Designing a minibinder against a bacterial nucleotidyltransferase

The target is a bacterial protein annotated as a nucleotidyltransferase. Its site is a mostly helical surface where leucines, methionines, a tyrosine and glycines lie among charged and polar residues.

Target sequence: MDVIINAFREATATFAYLACLDLEELKKMLGDERLVDGMQNGRAQKFEYTTELCWKAIKAFLKEQEGIDEASPKKIIKAHYLAGYSTEDDYLLLLDTIEDRNRLSHVYDAETFNSILVRLPGYAALFERVSAQLSKDAG

Starting binder, 92 residues: NDAEDAETIRKIRIAIVAVSILATEHIDLLGLSVDEVEDLFKNALEKLRELIEDSGLSDEQKAGLRDLLADAREAIEEAIAAFKERRARASQ

The predicted pose of the binder on its target:
Amino acid sequence: MDVIINAFREATATFAYLACLDLEELKKMLGDERLVDGMQNGRAQKFEYTTELCWKAIKAFLKEQEGIDEASPKKIIKAHYLAGYSTEDDYLLLLDTIEDRNRLSHVYDAETFNSILVRLPGYAALFERVSAQLSKDAG
Amino acid sequence: NDAEDAETIRKIRIAIVAVSILATEHIDLLGLSVDEVEDLFKNALEKLRELIEDSGLSDEQKAGLRDLLADAREAIEEAIAAFKERRARASQ
Repeated sequence: MDVIINAFREATATFAYLACLDLEELKKMLGDERLVDGMQNGRAQKFEYTTELCWKAIKAFLKEQEGIDEASPKKIIKAHYLAGYSTEDDYLLLLDTIEDRNRLSHVYDAETFNSILVRLPGYAALFERVSAQLSKDAG
Repeated sequence: NDAEDAETIRKIRIAIVAVSILATEHIDLLGLSVDEVEDLFKNALEKLRELIEDSGLSDEQKAGLRDLLADAREAIEEAIAAFKERRARASQ
């Protein structure tokens, strides 16, 4: 449990930093499109990785704290909500992270990619709230 | 003024950390050759150095940013070296 919750917390910190970067300002400062493109792709990759760690951390938390052992990401997220650990709004946002992560992993196009990137700052704030809840309530 | 200096420091620190994260965590995903990776990060580090030195910040403020950049340079150079080693082994 502690290992996965710590991994999720660390990934969230890096993802939040990337998700909230002002890429237009960085482009002006550094003047290299490859850096901006790399940071955009880095955001997406970190989102996918952090989303996976999020539901795995929730799974480990629920097993230890509630004896709940759901297997699928959406069932894990729902059990977390029904056990009283998230608001309804955060539950729905967590489901959105799963959908957007799946879209990135399947058929990719520029329109879908850009729409997901716009949502990343909100997802970073969400992951920070979940990470804080897991750390507070573990043990 | 002090508010402008603080904002300048913040922007430069953010840029240093962002470039470090790109190198240490995402270097394999850039889709670049070894030469392109070396060029990219060498140019980025030089540009960051120029931003610090060409700023209107005090020598004390610049010293803090130089220390942060030195730490970032070490991490970035280590990431590039590891990247080159992986690419050399993959071509054998």

Every structure here is a computed model of binder and target, and every outcome is a prediction, not a measurement.

The binder initially meets the site with its first two helices. Mutations always refer to the binder, and each variant is made from, and compared with, the best design so far.

L22K+K47E is expected to hurt badly. Binder L22, in helix 1, rested against target L35, G38 and M39, and K47, in helix 2, against target L30. The variant cannot be placed reliably. Burying lysine in a nonpolar patch is a plausible cause, though the charge reversal may contribute.

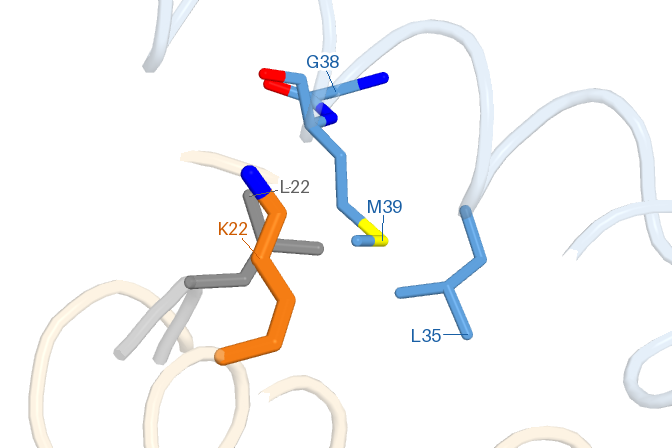
L22K near target L35, G38 and M39, with the old side chain gray, the new one orange and target residues blue. Dashes in these pictures mark polar contacts in a single prediction; a bond that most other predictions lack is treated as absent in the text.

I12F+V19T+L29R makes no clear predicted difference, so the starting design stays. In helix 1, F12 reaches target M29 more fully, T19 remains marginal, and R29 adds a hydrogen bond to target Q45. Losses elsewhere, including binder I14's backbone hydrogen bond to target Y17, may offset these gains.

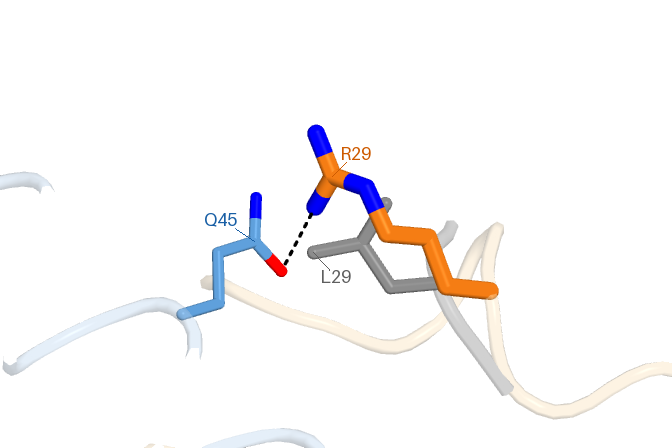
L29R beside target Q45.

A15M+A18S+K47R outperforms the start in silico and is carried forward. Binder M15 covers target L26 and M29, which alanine only grazed. S18 keeps contact with target M39 and hydrogen-bonds to the backbone of target Y17, while R47 trades packing on target L30 for a bond to the target M29 backbone. Both fuller packing and paired backbone groups could contribute.

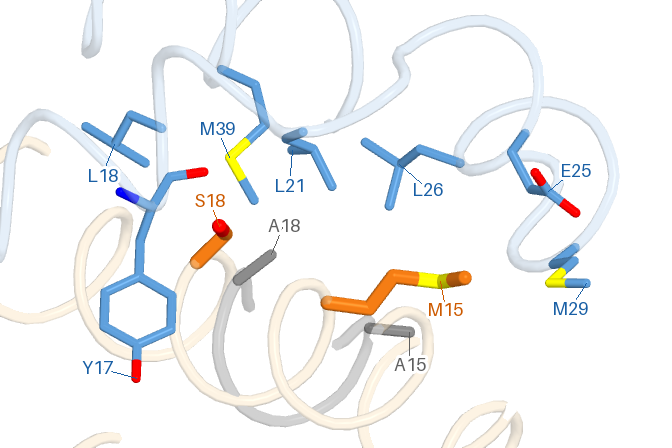
A18S and A15M with target Y17, L21, L26, M29 and M39.

L29A+L40I leaves the prediction about level and is not kept. Binder position 29 only brushes target Q45 either way. In helix 2, I40 retains leucine's contacts with target R34 and L35 but not D32, suggesting that a similar aliphatic side chain suffices.

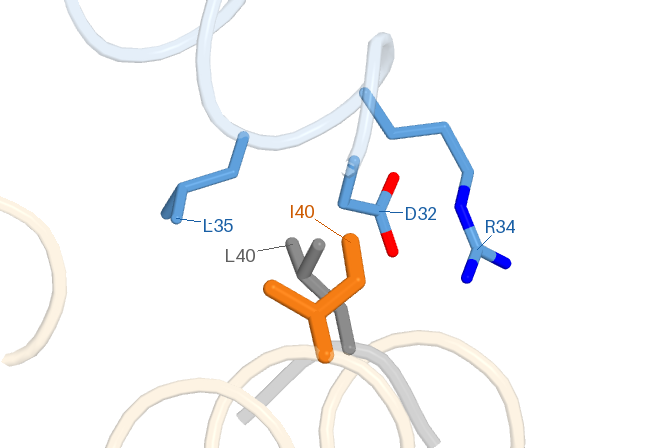
L40I with target D32, R34 and L35.

E25A+L48H underperforms by a wide margin in silico. Alanine removes the salt bridge from binder E25 to target K46. H48, in helix 2, still meets target L30, but brings a polar ring to a leucine contact. Either change could be costly.

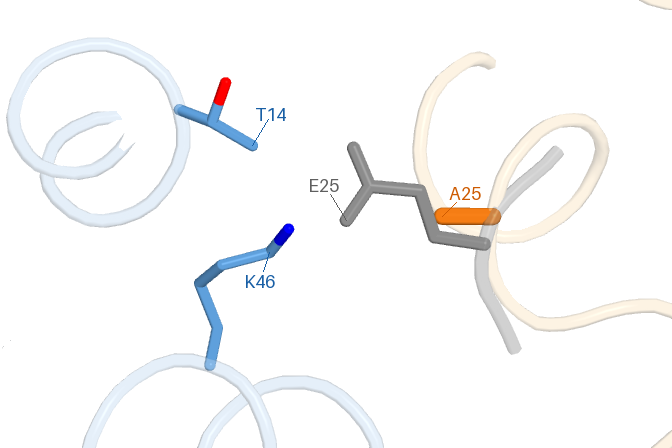
E25A with target T14 and K46.

M15Y+D39E is expected to hurt. Binder Y15 keeps methionine's partners, adds target L21 and hydrogen-bonds to target E25, while E39 preserves the salt bridge to target R34. These richer contacts do not explain the decline.

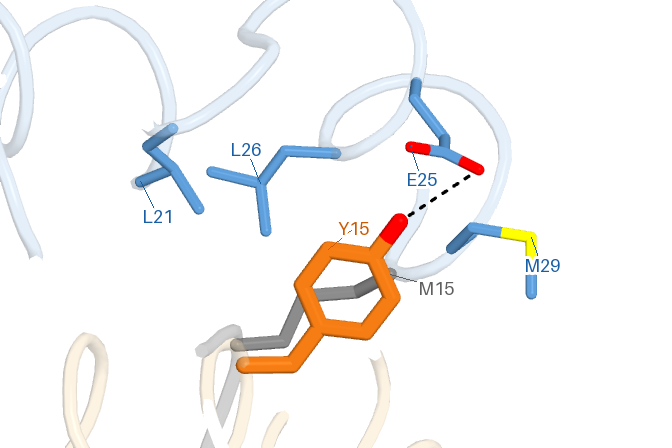
M15Y among target L21, E25, L26 and M29.

With L40F+L48N, the design greatly underperforms in silico. Binder F40 keeps target L35 but shifts from target D32 and R34 to L30. N48 gives up target L30 and only skims M29. A bulky ring and a lost nonpolar contact may unsettle the fit, since binder K11 also loses its salt bridge to target E25.

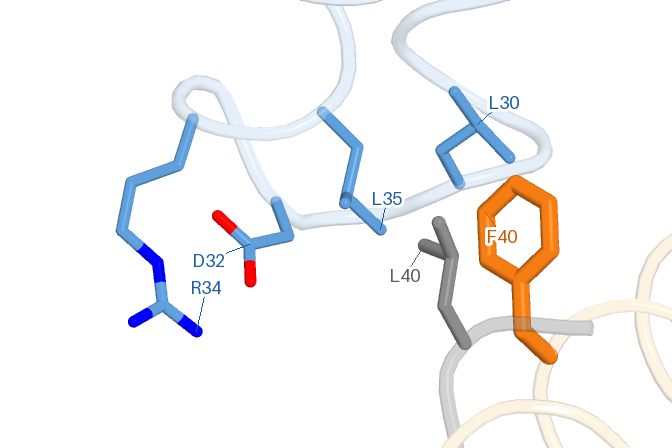
L40F with target L30, D32, R34 and L35.

L22W+E36Y is expected to hurt substantially. Binder W22 adds target L35 and a hydrogen bond to the target G38 backbone, and Y36 bonds to target R34, which glutamate scarcely reached. However, binder S18 loses target M39 and binder L32 loses target R34, so the large rings may displace their neighbors.

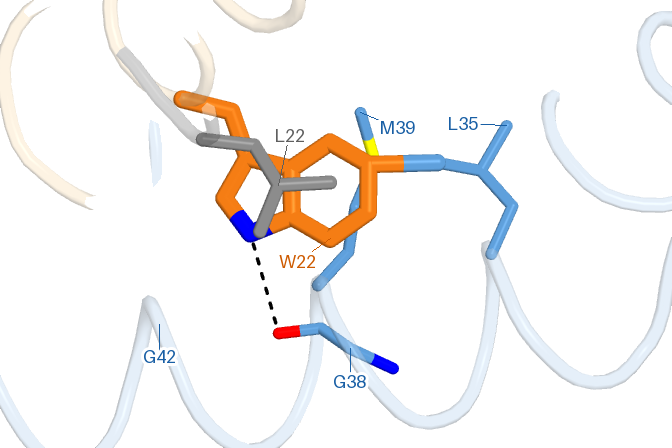
L22W with target L35, G38, M39 and G42.

L22S+H26F is expected to help, and becomes the best design so far. Binder S22 keeps target M39 but leaves G38. One turn along helix 1, F26 gives up histidine's hydrogen bond to target Q45 and lies against target L18 and G42. Glycine leaves an open surface that may suit a nonpolar ring, and the smaller serine may make room, but neither mutation is tested alone.

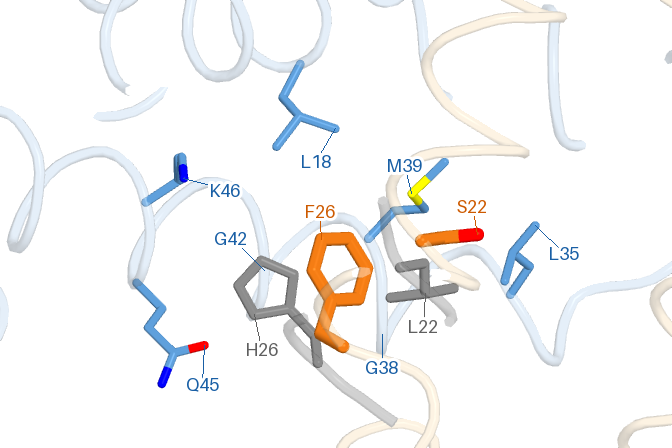
H26F and L22S with target L18, G38, M39, G42 and Q45.

I14T+I21V underperforms severely in silico. In helix 1, I14 had contacted target C20 and L21, and I21 target T14 and L18. No dependable complex emerges with the smaller replacements, suggesting that nonpolar bulk matters at one or both positions.

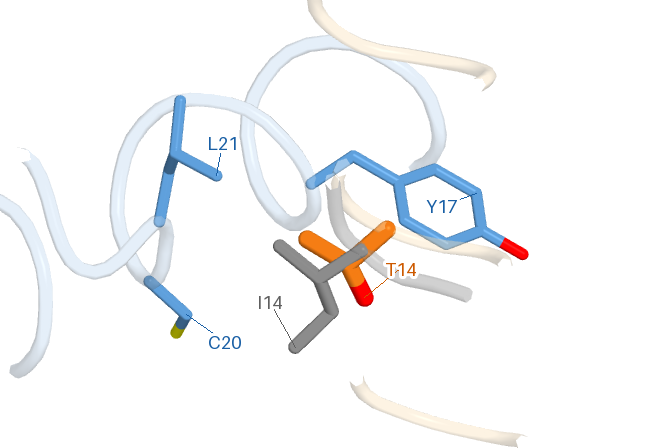
I14T with target Y17, C20 and L21.

S18A+S91R is expected to hurt a great deal. Binder A18 retains target L21 but loses target M39 and the hydrogen bond to the Y17 backbone. Position 91, in helix 3, has no stable target contact either way, making the lost serine hydroxyl the likelier cause.

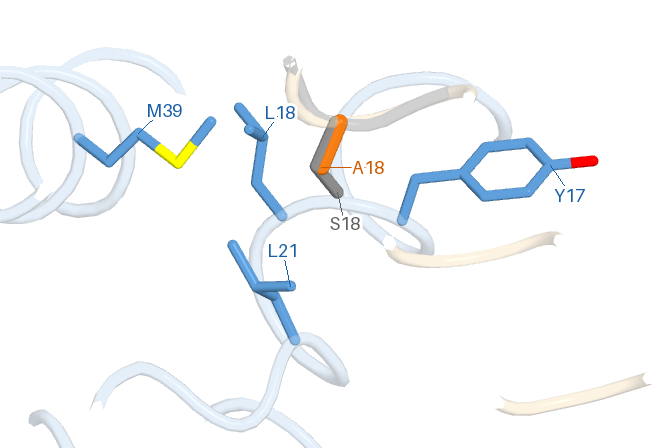
S18A with target Y17, L18, L21 and M39.

In silico, V17L+L40E underperforms heavily. Binder V17 had touched target Y17, and L40 target L35, but the variant has no reliable placement. Setting a carboxylate against leucine seems the harsher change, although the two cannot be separated.

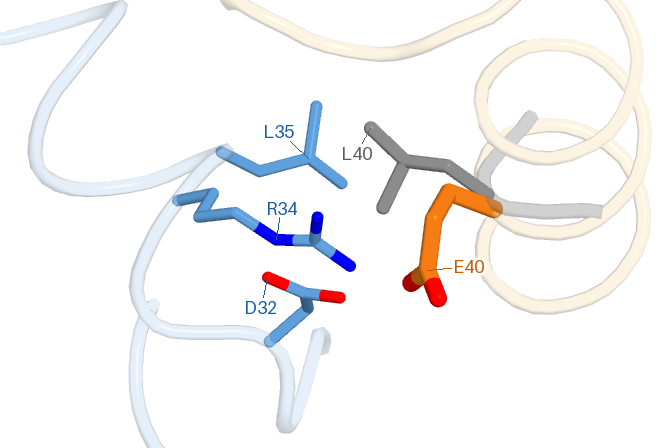
L40E with target D32, R34 and L35.

S18A+R47K is expected to hurt. Binder K47 keeps target M29 and adds L30, while A18 again loses target M39 and the bond to Y17. Extra packing here and elsewhere may soften the loss without repaying it.

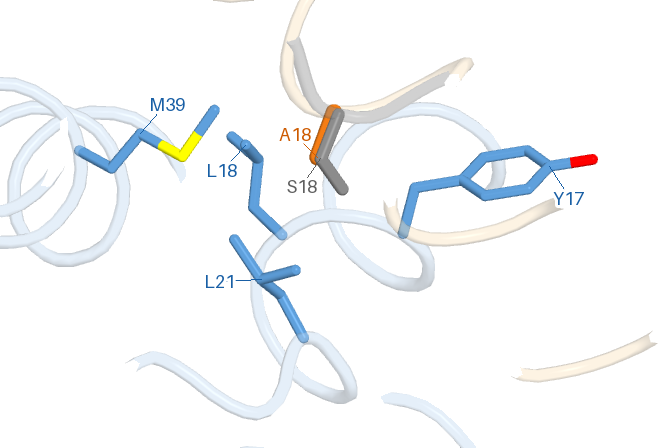
S18A beside target Y17, L18, L21 and M39.

I14E+F26M+L29N sharply underperforms in silico. Binder M26 retains the ring's partners and adds target M39, and N29 hydrogen-bonds to target Q45. But E14 loses target C20, and binder S18 loses its bond to target Y17. A charge at nonpolar position 14 may disturb this stretch of helix.

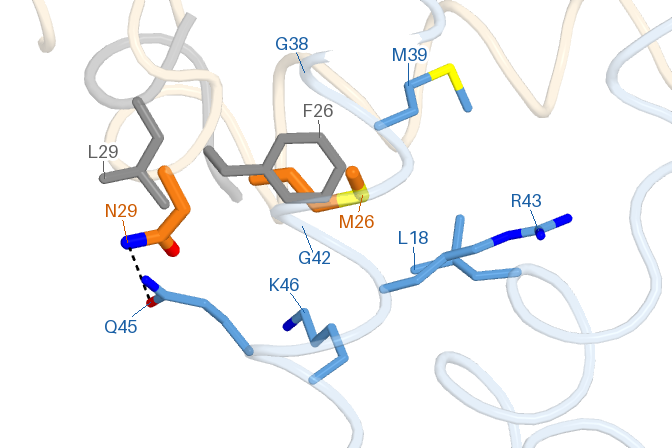
F26M and L29N with target L18, M39, G42 and Q45.

S18A+S33D is expected to hurt greatly. Binder position 33 lies in a loop and makes no lasting target contact before or after. A18 again forfeits the bond to target Y17 and contact with M39. Its repeated decline alongside different mutations strengthens the case for serine.

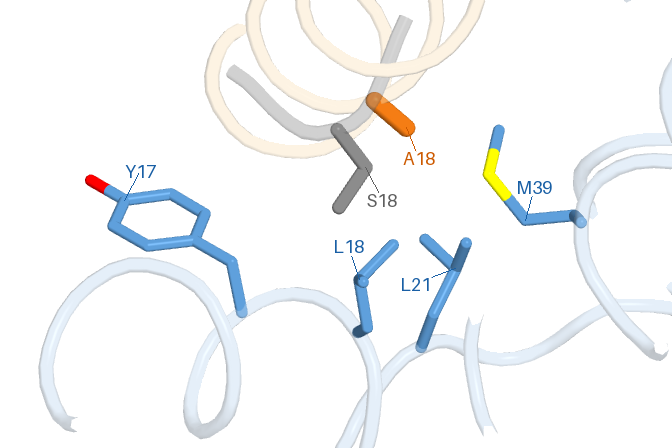
S18A near target Y17, L18, L21 and M39.

V17M+I80L outperforms the best design so far in silico, and both mutations are kept. Binder M17 meets target Y17 as valine did, and binder I14 and I21 now join it on that ring. Position 80, in helix 3, stays off the interface. Flexible methionine may improve packing around the tyrosine, though an indirect effect of L80 is possible.

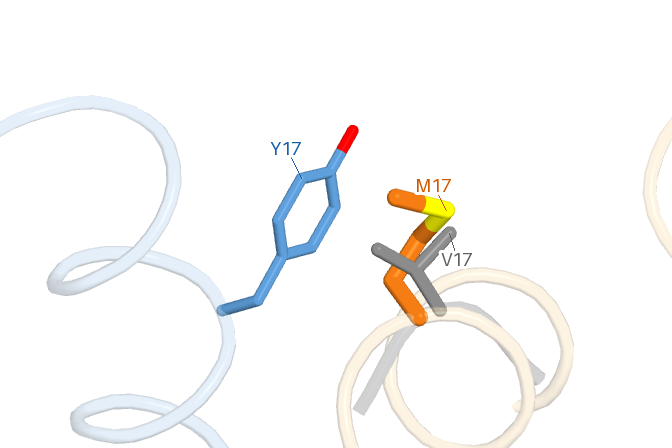
V17M beside target Y17.

I14E+L30V is expected to hurt considerably. Binder E14 makes a backbone hydrogen bond to target Y17 but stops packing on Y17 and C20, and binder S18 again loses its bond. The shorter V30, in helix 1, no longer reaches target L35 and G38. Both mutations appear to strip away useful nonpolar contact.

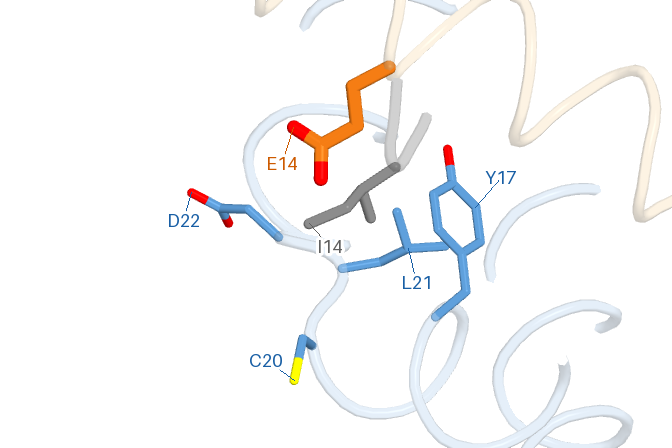
I14E with target Y17, C20, L21 and D22.

K11R+I21R underperforms drastically in silico, with no trustworthy bound arrangement. Arginine could in principle preserve binder K11's salt bridge to target E25. Suspicion therefore falls on position 21, where a long, charged side chain replaces the isoleucine nestled against target T14, Y17 and L18.

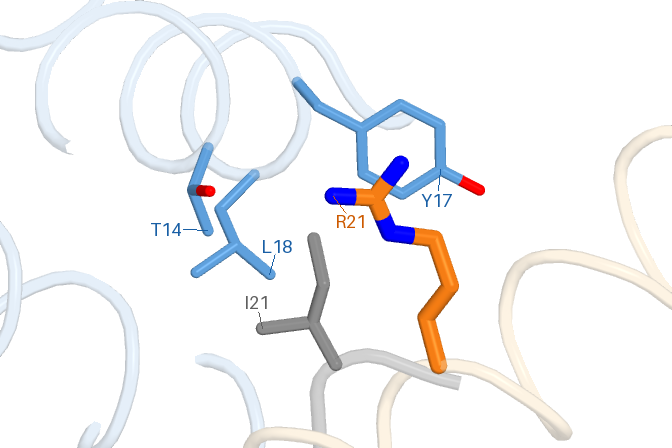
I21R with target T14, Y17 and L18.

K11Y+L32Q+R47L is expected to hurt severely. Binder K11 had paired with target E25, loop residue L32 had leaned on target R34, and R47 on target M29 and L30. The modeled placement is too uncertain to read new contacts, so the missing charge pair is only one possible cause.

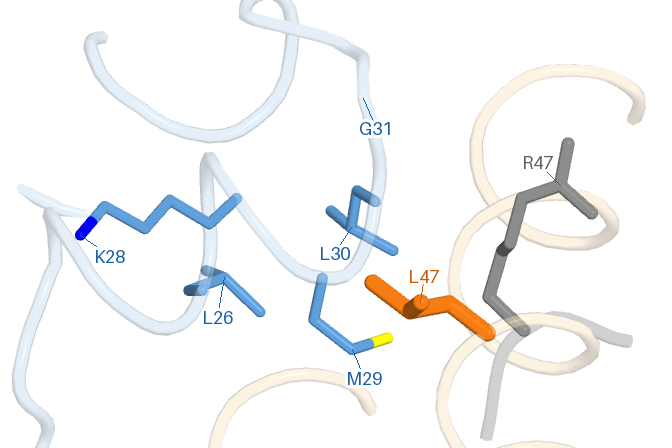
R47L, laid onto the earlier design's pose, with target K28, M29 and L30.

The best design overall carries A15M+V17M+A18S+L22S+H26F+K47R+I80L. It far outperforms the start in silico, and its interface is predicted with confidence.

Final sequence: NDAEDAETIRKIRIMIMSVSISATEFIDLLGLSVDEVEDLFKNALERLRELIEDSGLSDEQKAGLRDLLADAREAIEEALAAFKERRARASQ

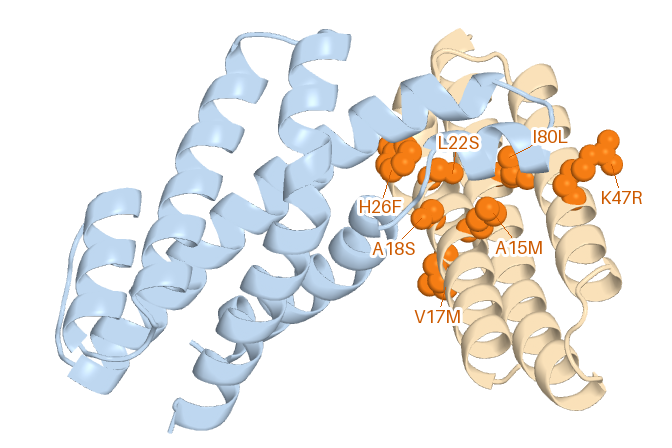
The final complex, with the target pale blue, the binder pale orange and side chains that differ from the start as orange spheres.

The predictions favor a largely nonpolar face on binder helix 1: I14, M17 and I21 around target Y17, M15 against target M29, F26 over target L18, M39 and G42, and L30 on target L35 and G38. Within that face, the best-supported polar residue is binder S18, which bonds to the target Y17 backbone. A small serine suits binder position 22, at least alongside F26.

On helix 2, they favor aliphatic side chains at 40 and 48, with R47 against target M29 and L30. Salt bridges border the interface, joining binder K11 to target E25, binder E25 to target K46, and binder D39 to target R34. Binder position 29 appears tolerant.

Because the mutations come in groups, the warnings are inferences. In the binder, avoid charge at 14, 21, 22 and 40, smaller side chains at 14 and 21, large rings at 22 and 40, polar residues at 48, and alanine at 18 or 25. An added hydrogen bond is no assurance of better predicted binding, especially when existing packing is lost with it.